The target is a TIR domain-containing protein from Phaseoleae.

Target sequence: MGEHGEEEERLGFTYDVFISFRGEDTRNNFIGHLRRELDGKGIKSFNDDKNMRTGESLPPDLSKAIEESKIFIVVFSENYASSRWCLDELVRIIERSKMKEKKQLVYPVFYHVDPSDIRHERNSFGKHMKAHENDIAKESQMQAWRSALSQAVDFPGKHITTGYV

Starting minibinder sequence: ENKLIVISIPDDEDPDTADILILKIEEDEAYALMIDDLSPEEAEEIAEEAEEYEDVEDIEEMLEEYLGEEFEDHFGPFRRR

In silico complex, binder last:
């Protein structure tokens, strides 16, 4: 028996939950409460604030966290698609959901946004994708983002609509 | 190892309500389900009671019994079974 194979089987996932979200100080209470409650139950979560990141590619620690998380909670909000980082992250998350070696779950939370607007690029999502198209040079990146958004809304998830309509 | 976790999350839009997030983490699969429009006291009680169960279906049956006829209204339009 190989000595390294046993360690791989025991390591499993570094994170129980990866939270993908667009941070906003005044509207980040849902994420703050979610993080606190997960931590209080001993659930190991990764939830880096990508709003402060720059550059063309996901940082290595973020890429590793995506590979090593069992559950992805993807919180779609009004400005989610305004961030190239969120979109790149989503592409990677969708890729992980298709891998047969380890089963990783995607659970979308539609935080005061309509999933049909995401699928059909309406309202805020249409505005942000149009802006990227006008600004970004590569059609293949736009196609990858669109594909990831369309696939994400097909997962069973939760639409949060309580409060303001 | 297998983990079954139920947590309560306050609702920022309505501080008199809370949500429940159910997570089951297994080597071969995982489950997540969120339930809204509970009082904070209900959510906390349900989360504590749910720790006695090992199966999501048992938790869902407990929730149906606890919530009664309003059970389906707590999942919202995107729950898929």
């Amino acid at each position: 028996m190989g000595e390294h194979g046993e360690e791989e089987e025991r390591l499993g996932f570094t994170y129980d939950v990866f939270i993908s979200f667009r941070g906003e100080d005044t509207r980040n209470n849902f994420i703050g409460h979610l993080r606190r409650e997960l931590d209080g139950k001993g659930i190991k979560s990764f939830n880096d604030d990508k709003n402060m990141r720059t550059g063309e590619s996901l940082p290595p620690d973020l890429s590793k966290a995506i590979e090593e998380s069992k559950i992805f909670i993807v919180v779609f909000s009004e400005n989610y698609a305004s961030s190239r980082w969120c979109l790149d992250e989503l592409v990677r998350i969708i890729e992980r959901s298709k891998m047969k070696e380890k089963k990783q779950l995607v659970y979308p939370v539609f935080y005061h946004v309509d999933p049909s607007d995401i699928r059909h690029e309406r309202n805020s999502f249409g505005k942000h994708m149009k802006a990227h198209e006008n600004d970004i040079a590569k059609e293949s990146q736009m196609q990858a983002w669109r594909s990831a958004l369309s696939q994400a809304v097909d997962f069973p998830g939760k639409h949060i609509t309580t409060g303001y309509v | 190892e297998n983990k079954l976790i139920v947590i309560s999350i306050p609702d920022d839009e309505d501080p008199d309500t809370a949500d429940i997030l159910i997570l089951k983490i297994e080597e071969d699969e995982a489950y997540a389900l969120m339930i809204d429009d509970l009082s904070p006291e209900e959510a906390e009680e349900i989360a504590e009671e749910a720790e006695e169960y090992e199966d999501v279906e048992d938790i869902e049956e407990m929730l149906e019994e606890y919530l009664g006829e309003e059970f389906e209204d707590h999942f919202g339009p995107f729950r898929r079974r």

All structures and outcomes here are computed, so each verdict reflects a prediction rather than a laboratory measurement.

## Candidate 1: Glu51Tyr

The Glu51Tyr variant is predicted to bind the target less strongly than the starting design, which serves as the first reference. Glu51, in the binder's first helix, forms a salt bridge with target Lys41. The variant cannot be placed reliably on the target, so it is unclear whether the lost charge or the bulky ring is responsible. Glu51 stays.

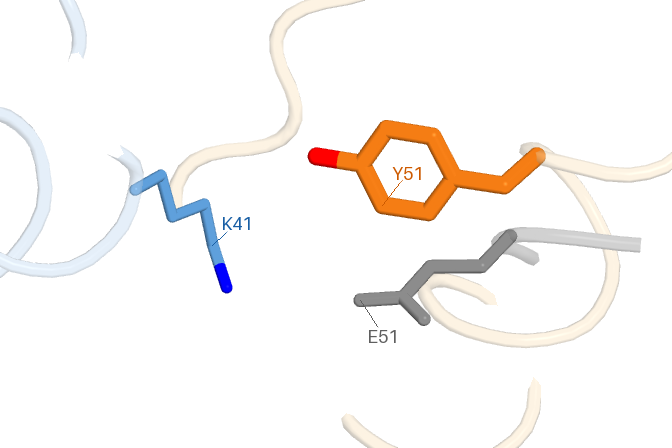
Glu51Tyr beside target Lys41, with the old side chain in gray, the new one in orange and the target residue in blue. Dashes in these pictures mark polar contacts in a single prediction; the discussion ignores those that don't recur across predictions.

## Candidate 2: Glu51Asn

Under Glu51Asn, predicted binding is essentially unaffected. Asparagine gives up the salt bridge and only grazes target Lys41, while binder Glu13 gains a contact with target His112. The bridge therefore appears dispensable, and tyrosine's cost more likely comes from its size or shape. The reference is unchanged.

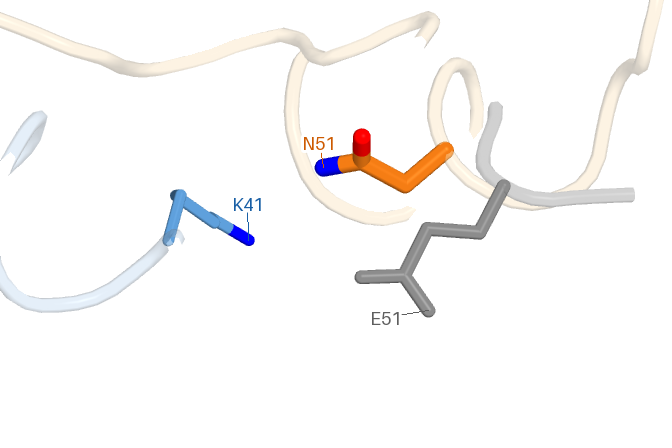
Glu51Asn beside target Lys41.

## Candidate 3: Ala32Tyr

With Ala32Tyr in place, modelled binding is far weaker than for the reference. Ala32, in the binder's third strand, rests its methyl group against target Tyr107. No dependable complex emerges for the variant, plausibly because a ring cannot fit where the chains approach so closely. The swap is dropped.

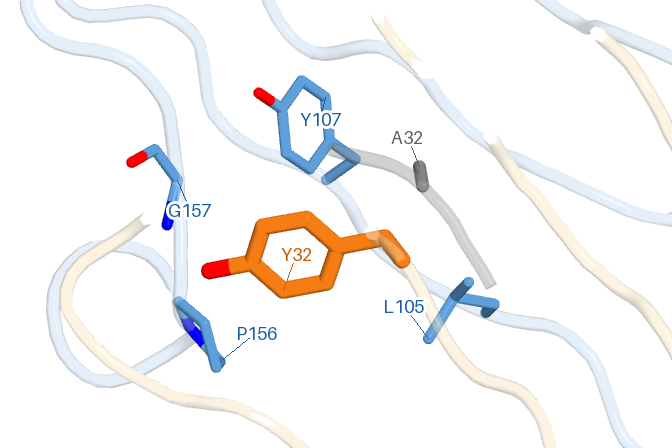
Ala32Tyr with target Leu105, Tyr107, Pro156 and Gly157.

## Candidate 4: Asp12Arg

For Asp12Arg, computed affinity is far lower than that of the reference. Asp12 lies in a binder loop, where it contacts target Asn29 and hydrogen-bonds to target His33. The variant's position on the target is uncertain, but a long, positive side chain is probably a poor substitute for a short hydrogen-bond acceptor. Asp12 is retained.

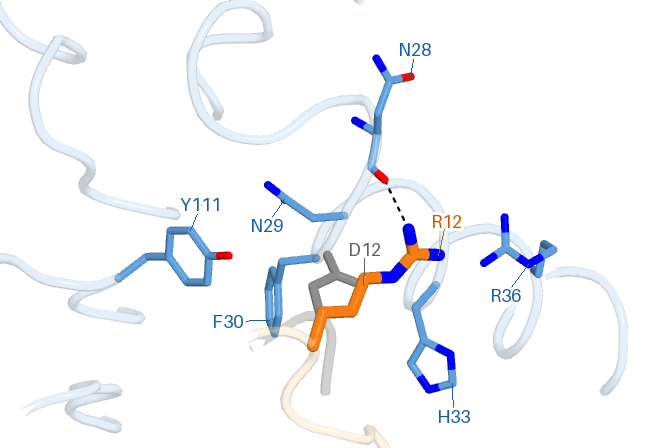
Asp12Arg with nearby target residues, including Asn29, His33 and Arg36.

## Candidate 5: Ile9Tyr

Once Ile9Tyr is introduced, the binder is expected to hold the target more loosely. Ile9, in the binder's first strand, makes a hydrophobic contact with target Phe30. Tyrosine yields no trustworthy binding geometry, and its larger ring and polar hydroxyl may fit this spot less well. The reference keeps isoleucine.

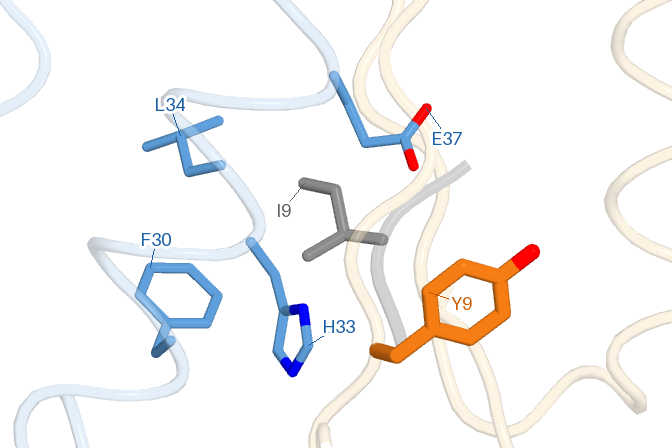
Ile9Tyr, overlaid on the earlier design's pose, with target Phe30, His33, Leu34 and Glu37.

## Candidate 6: Met34Val

In terms of predicted binding, Met34Val makes the binder far inferior to the reference. From the third strand, binder Met34 lies against target Phe30, Tyr107 and Lys158 and forms a backbone hydrogen bond with Tyr107. The variant has no reliable placement. Valine could in principle keep the backbone bond, so the likelier problem is that it cannot reproduce the packing of a long, flexible side chain. Met34 stays.

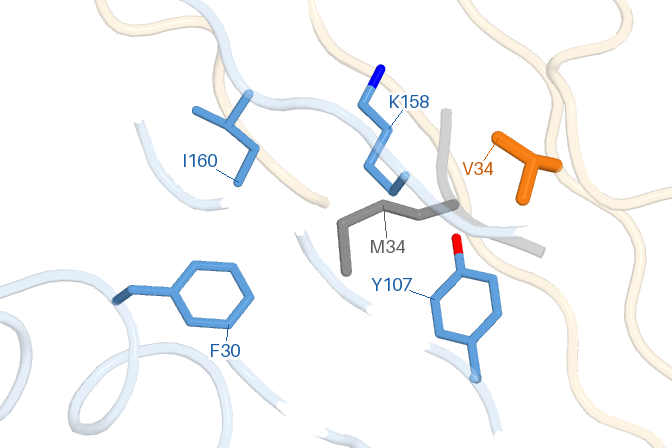
Met34Val with target Phe30, Tyr107, Lys158 and Ile160.

## Candidate 7: Asp28Asn

The Asp28Asn variant seems, in the prediction, to bind less strongly than the reference. Asp28, in a binder loop, brushes target Lys70 and Lys103, whereas asparagine keeps only the marginal contact with Lys103. The binder also shifts, so that its Ile25 meets target Ile43 and its Ala30 leaves target Leu105. A negative charge near two lysines may help position the loop even without a salt bridge. The swap is not kept.

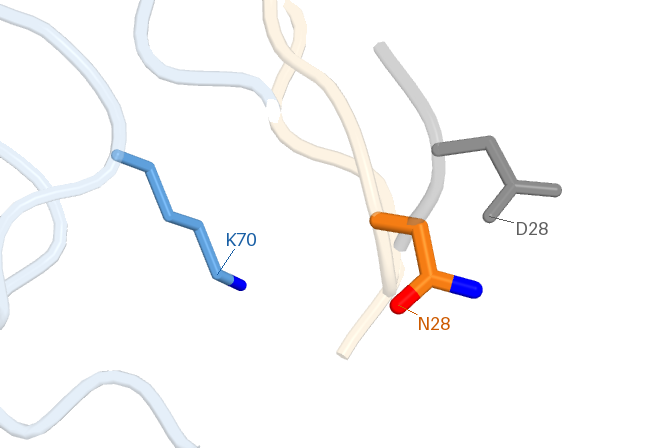
Asp28Asn beside target Lys70.

## Candidate 8: Pro10Thr

Under Pro10Thr, modelled binding is worse. Pro10, in the binder's first strand, sits against target His33, and the threonine variant cannot be positioned with confidence. Proline may offer both a compact surface for the histidine ring and a rigid local backbone. It remains in the reference.

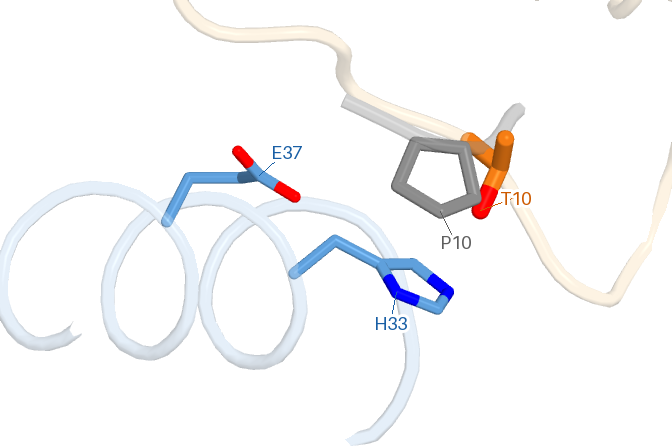
Pro10Thr with target His33 and Glu37.

## Candidate 9: Asp14Asn

With Asp14Asn in place, predicted binding is stronger than for the reference. Neither residue at this binder loop position makes a consistent contact with the target, so the contacts do not explain the gain. One possibility is that removing a charge eases repulsion within a very acidic loop. Asp14Asn is carried forward in the new reference.

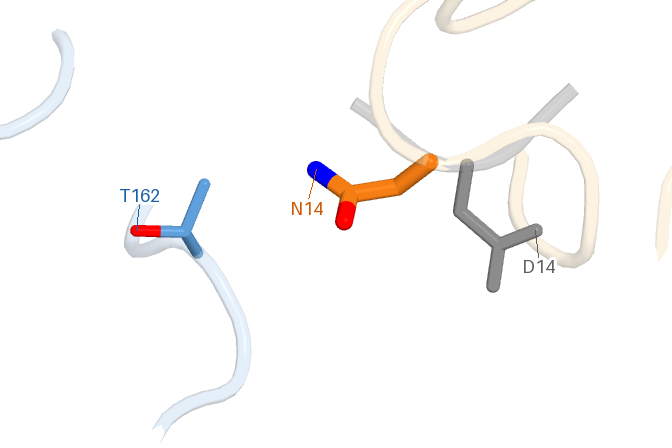
Asp14Asn with target Thr162.

## Candidate 10: Asp36Glu

Asp36Glu gives a far lower computed affinity than the reference. Asp36, in the loop after the binder's third strand, lies against target Lys158 and forms a salt bridge with it. The variant produces no convincing complex. Because glutamate preserves the charge and adds only a methylene group, side-chain length probably matters here. The swap is dropped.

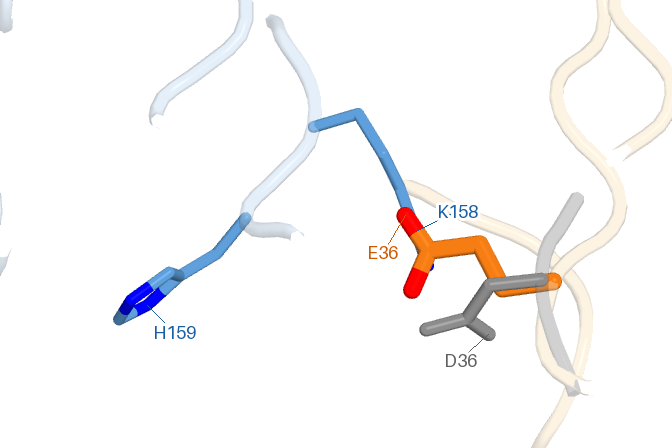
Asp36Glu, overlaid on the earlier design's pose, with target Lys158 and His159.

## Candidate 11: Ser8Val

Once Ser8Val is introduced, the binder is predicted to bind more loosely. Ser8, in the binder's first strand, makes glancing contact with target Glu37, while valine has no steady partner. The binder shifts, gaining backbone hydrogen bonds to target Lys103 and Tyr107 and a contact between its Tyr31 and target Lys158. However, binder Ile25 loses target Asp16, and binder Ala30 loses target Lys70 and Leu105. The lost packing may outweigh the gains, and Ser8 stays.

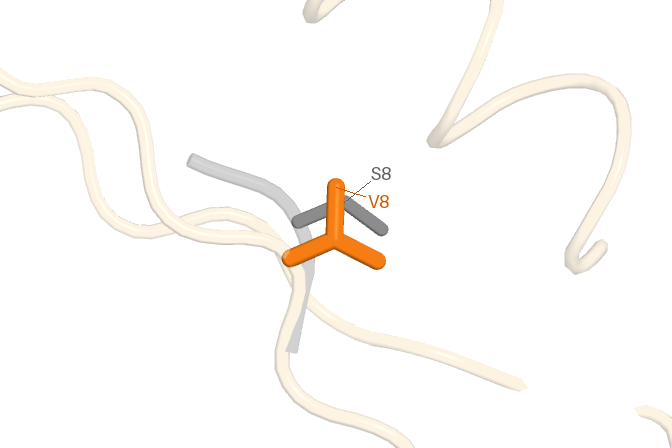
Ser8Val, with the old binder overlaid on the new pose and no target residue close enough to be drawn.

## Candidate 12: Ile9Thr

In terms of modelled binding, Ile9Thr leaves the binder inferior to the reference. Threonine keeps the contact with target Phe30 and adds target His33, but the binder moves. Its Ile7 gains target Leu34, while its Glu26 and Ala30 lose their contacts with target Lys70 and its Ala32 parts from target Tyr107. Together with the tyrosine result, this suggests that position 9 needs a medium-sized nonpolar side chain. The reference is unchanged.

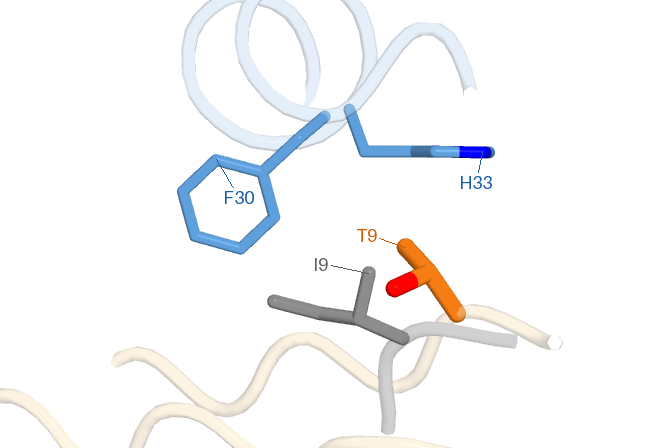
Ile9Thr with target Phe30 and His33, the old binder overlaid on the new pose.

## Candidate 13: Met34Tyr

The Met34Tyr variant is expected to bind far less strongly than the reference. In this reference, binder Met34 contacts target Tyr107 and Lys158 and retains its backbone hydrogen bond to Tyr107. With tyrosine, the arrangement of the complex is uncertain. Since a short branched residue and a large ring both fare badly, the site appears to suit methionine's slender, adaptable shape. Met34 is retained.

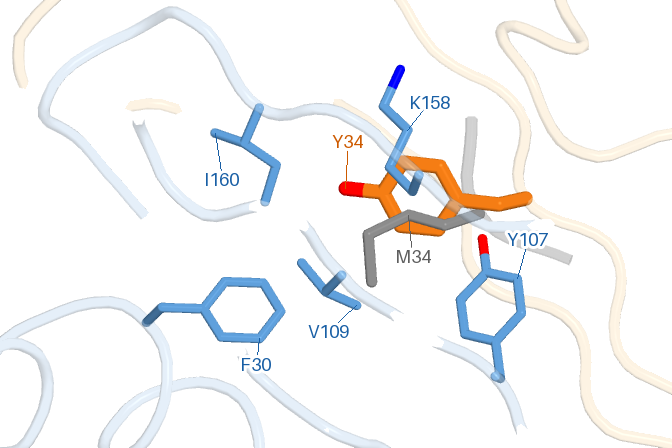
Met34Tyr with target Phe30, Tyr107, Val109, Lys158 and Ile160.

## Candidate 14: Asp19Phe

Under Asp19Phe, predicted binding is far better. Asp19, in the binder's second strand, scarcely reaches target Phe30 and Ile160, whereas phenylalanine packs against both. Binder His74 also exchanges its backbone hydrogen bond with target Lys158 for another hydrogen bond to the same residue. The gain probably comes from covering a hydrophobic patch with an aromatic ring in place of a carboxylate, which is costly to shield from water. Asp19Phe joins Asp14Asn in the new reference.

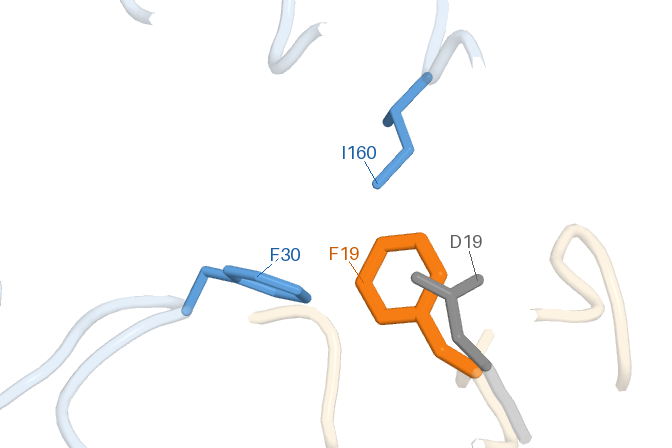
Asp19Phe with target Phe30 and Ile160.

## Candidate 15: Ala30Leu

With Ala30Leu in place, computed binding is about the same as for the reference. Ala30, in the binder's third strand, contacts target Lys70, Ile71 and Leu105. Leucine keeps these and also reaches target Lys103 and Gln104, but binder Glu27 loses its backbone hydrogen bond to target Lys70. The changes may offset each other, and the swap is not carried forward.

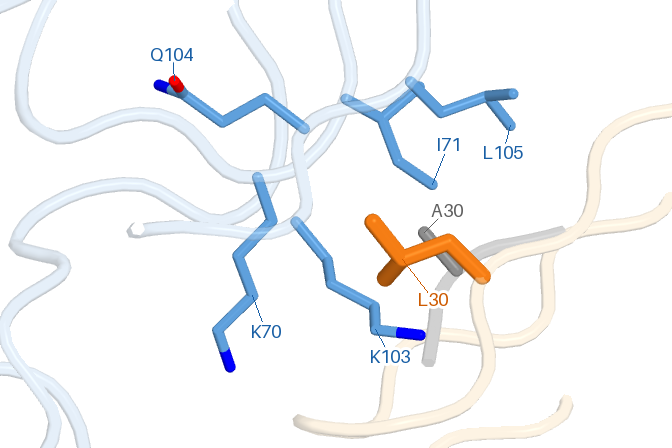
Ala30Leu with target Lys70, Ile71, Lys103, Gln104 and Leu105.

## Candidate 16: Asp36Glu

For Asp36Glu, now made in the reference containing Phe19, predicted affinity is lower. Glutamate preserves both the packing and the salt bridge with target Lys158, but binder His74 loses its hydrogen bond to that lysine. The longer side chain may disturb the geometry around their shared partner. The penalty is milder than before, perhaps because Phe19 steadies the complex. Asp36 stays.

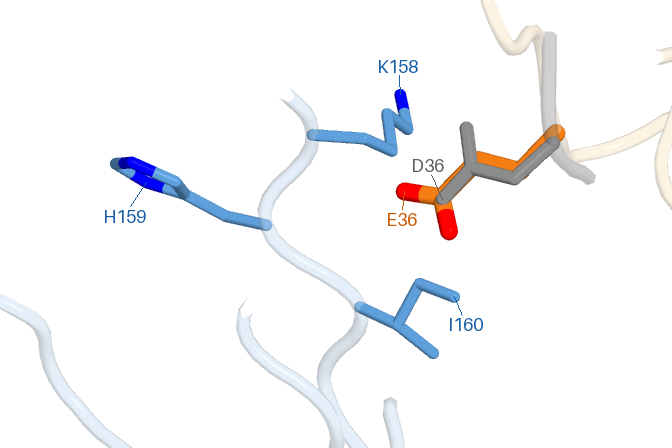
Asp36Glu with target Lys158, His159 and Ile160.

## Candidate 17: Ile9Arg

Once Ile9Arg is introduced, the modelled binder holds the target far more loosely. Arginine leaves target Phe30 to lie against target His33 and hydrogen-bond with it. Binder Met34 gains target Ile160, but binder Ile7, Pro10 and Phe19 lose target Lys41, His33 and Ile160, respectively. The new polar bond apparently cannot compensate for the disturbed packing, and the swap is dropped.

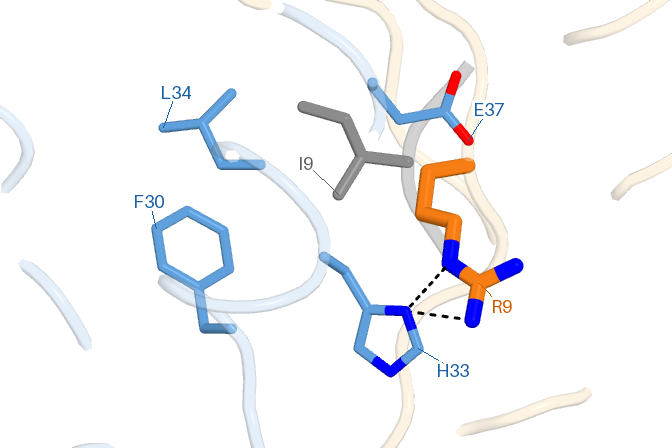
Ile9Arg with target Phe30, His33, Leu34 and Glu37.

## Final design and target preferences

The best design carries Asp14Asn and Asp19Phe. Its interface is modelled with confidence, and it is predicted to bind far better than the starting design.

Final sequence: ENKLIVISIPDDENPDTAFILILKIEEDEAYALMIDDLSPEEAEEIAEEAEEYEDVEDIEEMLEEYLGEEFEDHFGPFRRR

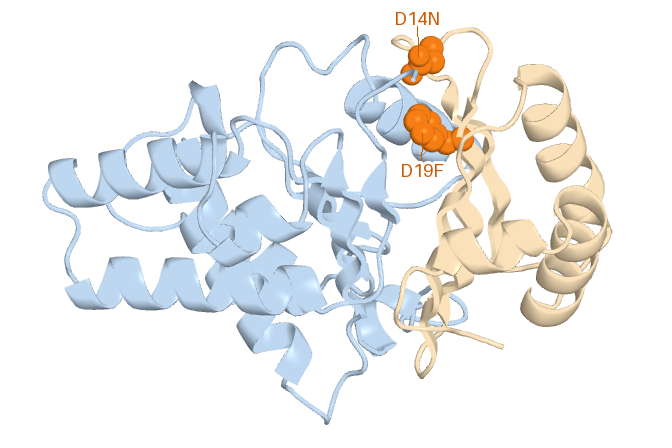
The final complex, with the target in pale blue, the binder in pale orange and the side chains from Asp14Asn and Asp19Phe as orange spheres.

The predictions favor a binder that covers the hydrophobic surface around target Phe30, Tyr107 and Ile160 with well-matched nonpolar side chains. On the binder, this means phenylalanine at position 19, isoleucine at 9, flexible methionine at 34 and small alanine at 32. Binder Ile5, Ile7 and Ile25 extend the packing, although no swap tests them.

Around this core, the predictions favor binder Pro10 and Asp12 against target His33, and the short acidic side chain of binder Asp36 against target Lys158. They also prefer serine at binder position 8, aspartate at 28 and neutral asparagine at 14, despite little or no direct contact. Binder position 30 accepts leucine and position 51 accepts asparagine, neither with a clear benefit.

The binder changes that the predictions disfavor are tyrosine at 9, 32, 34 or 51, arginine at 9 or 12, threonine at 9 or 10, and valine at 8 or 34. Even conservative swaps carry a predicted cost when they lengthen Asp36 or neutralize Asp28.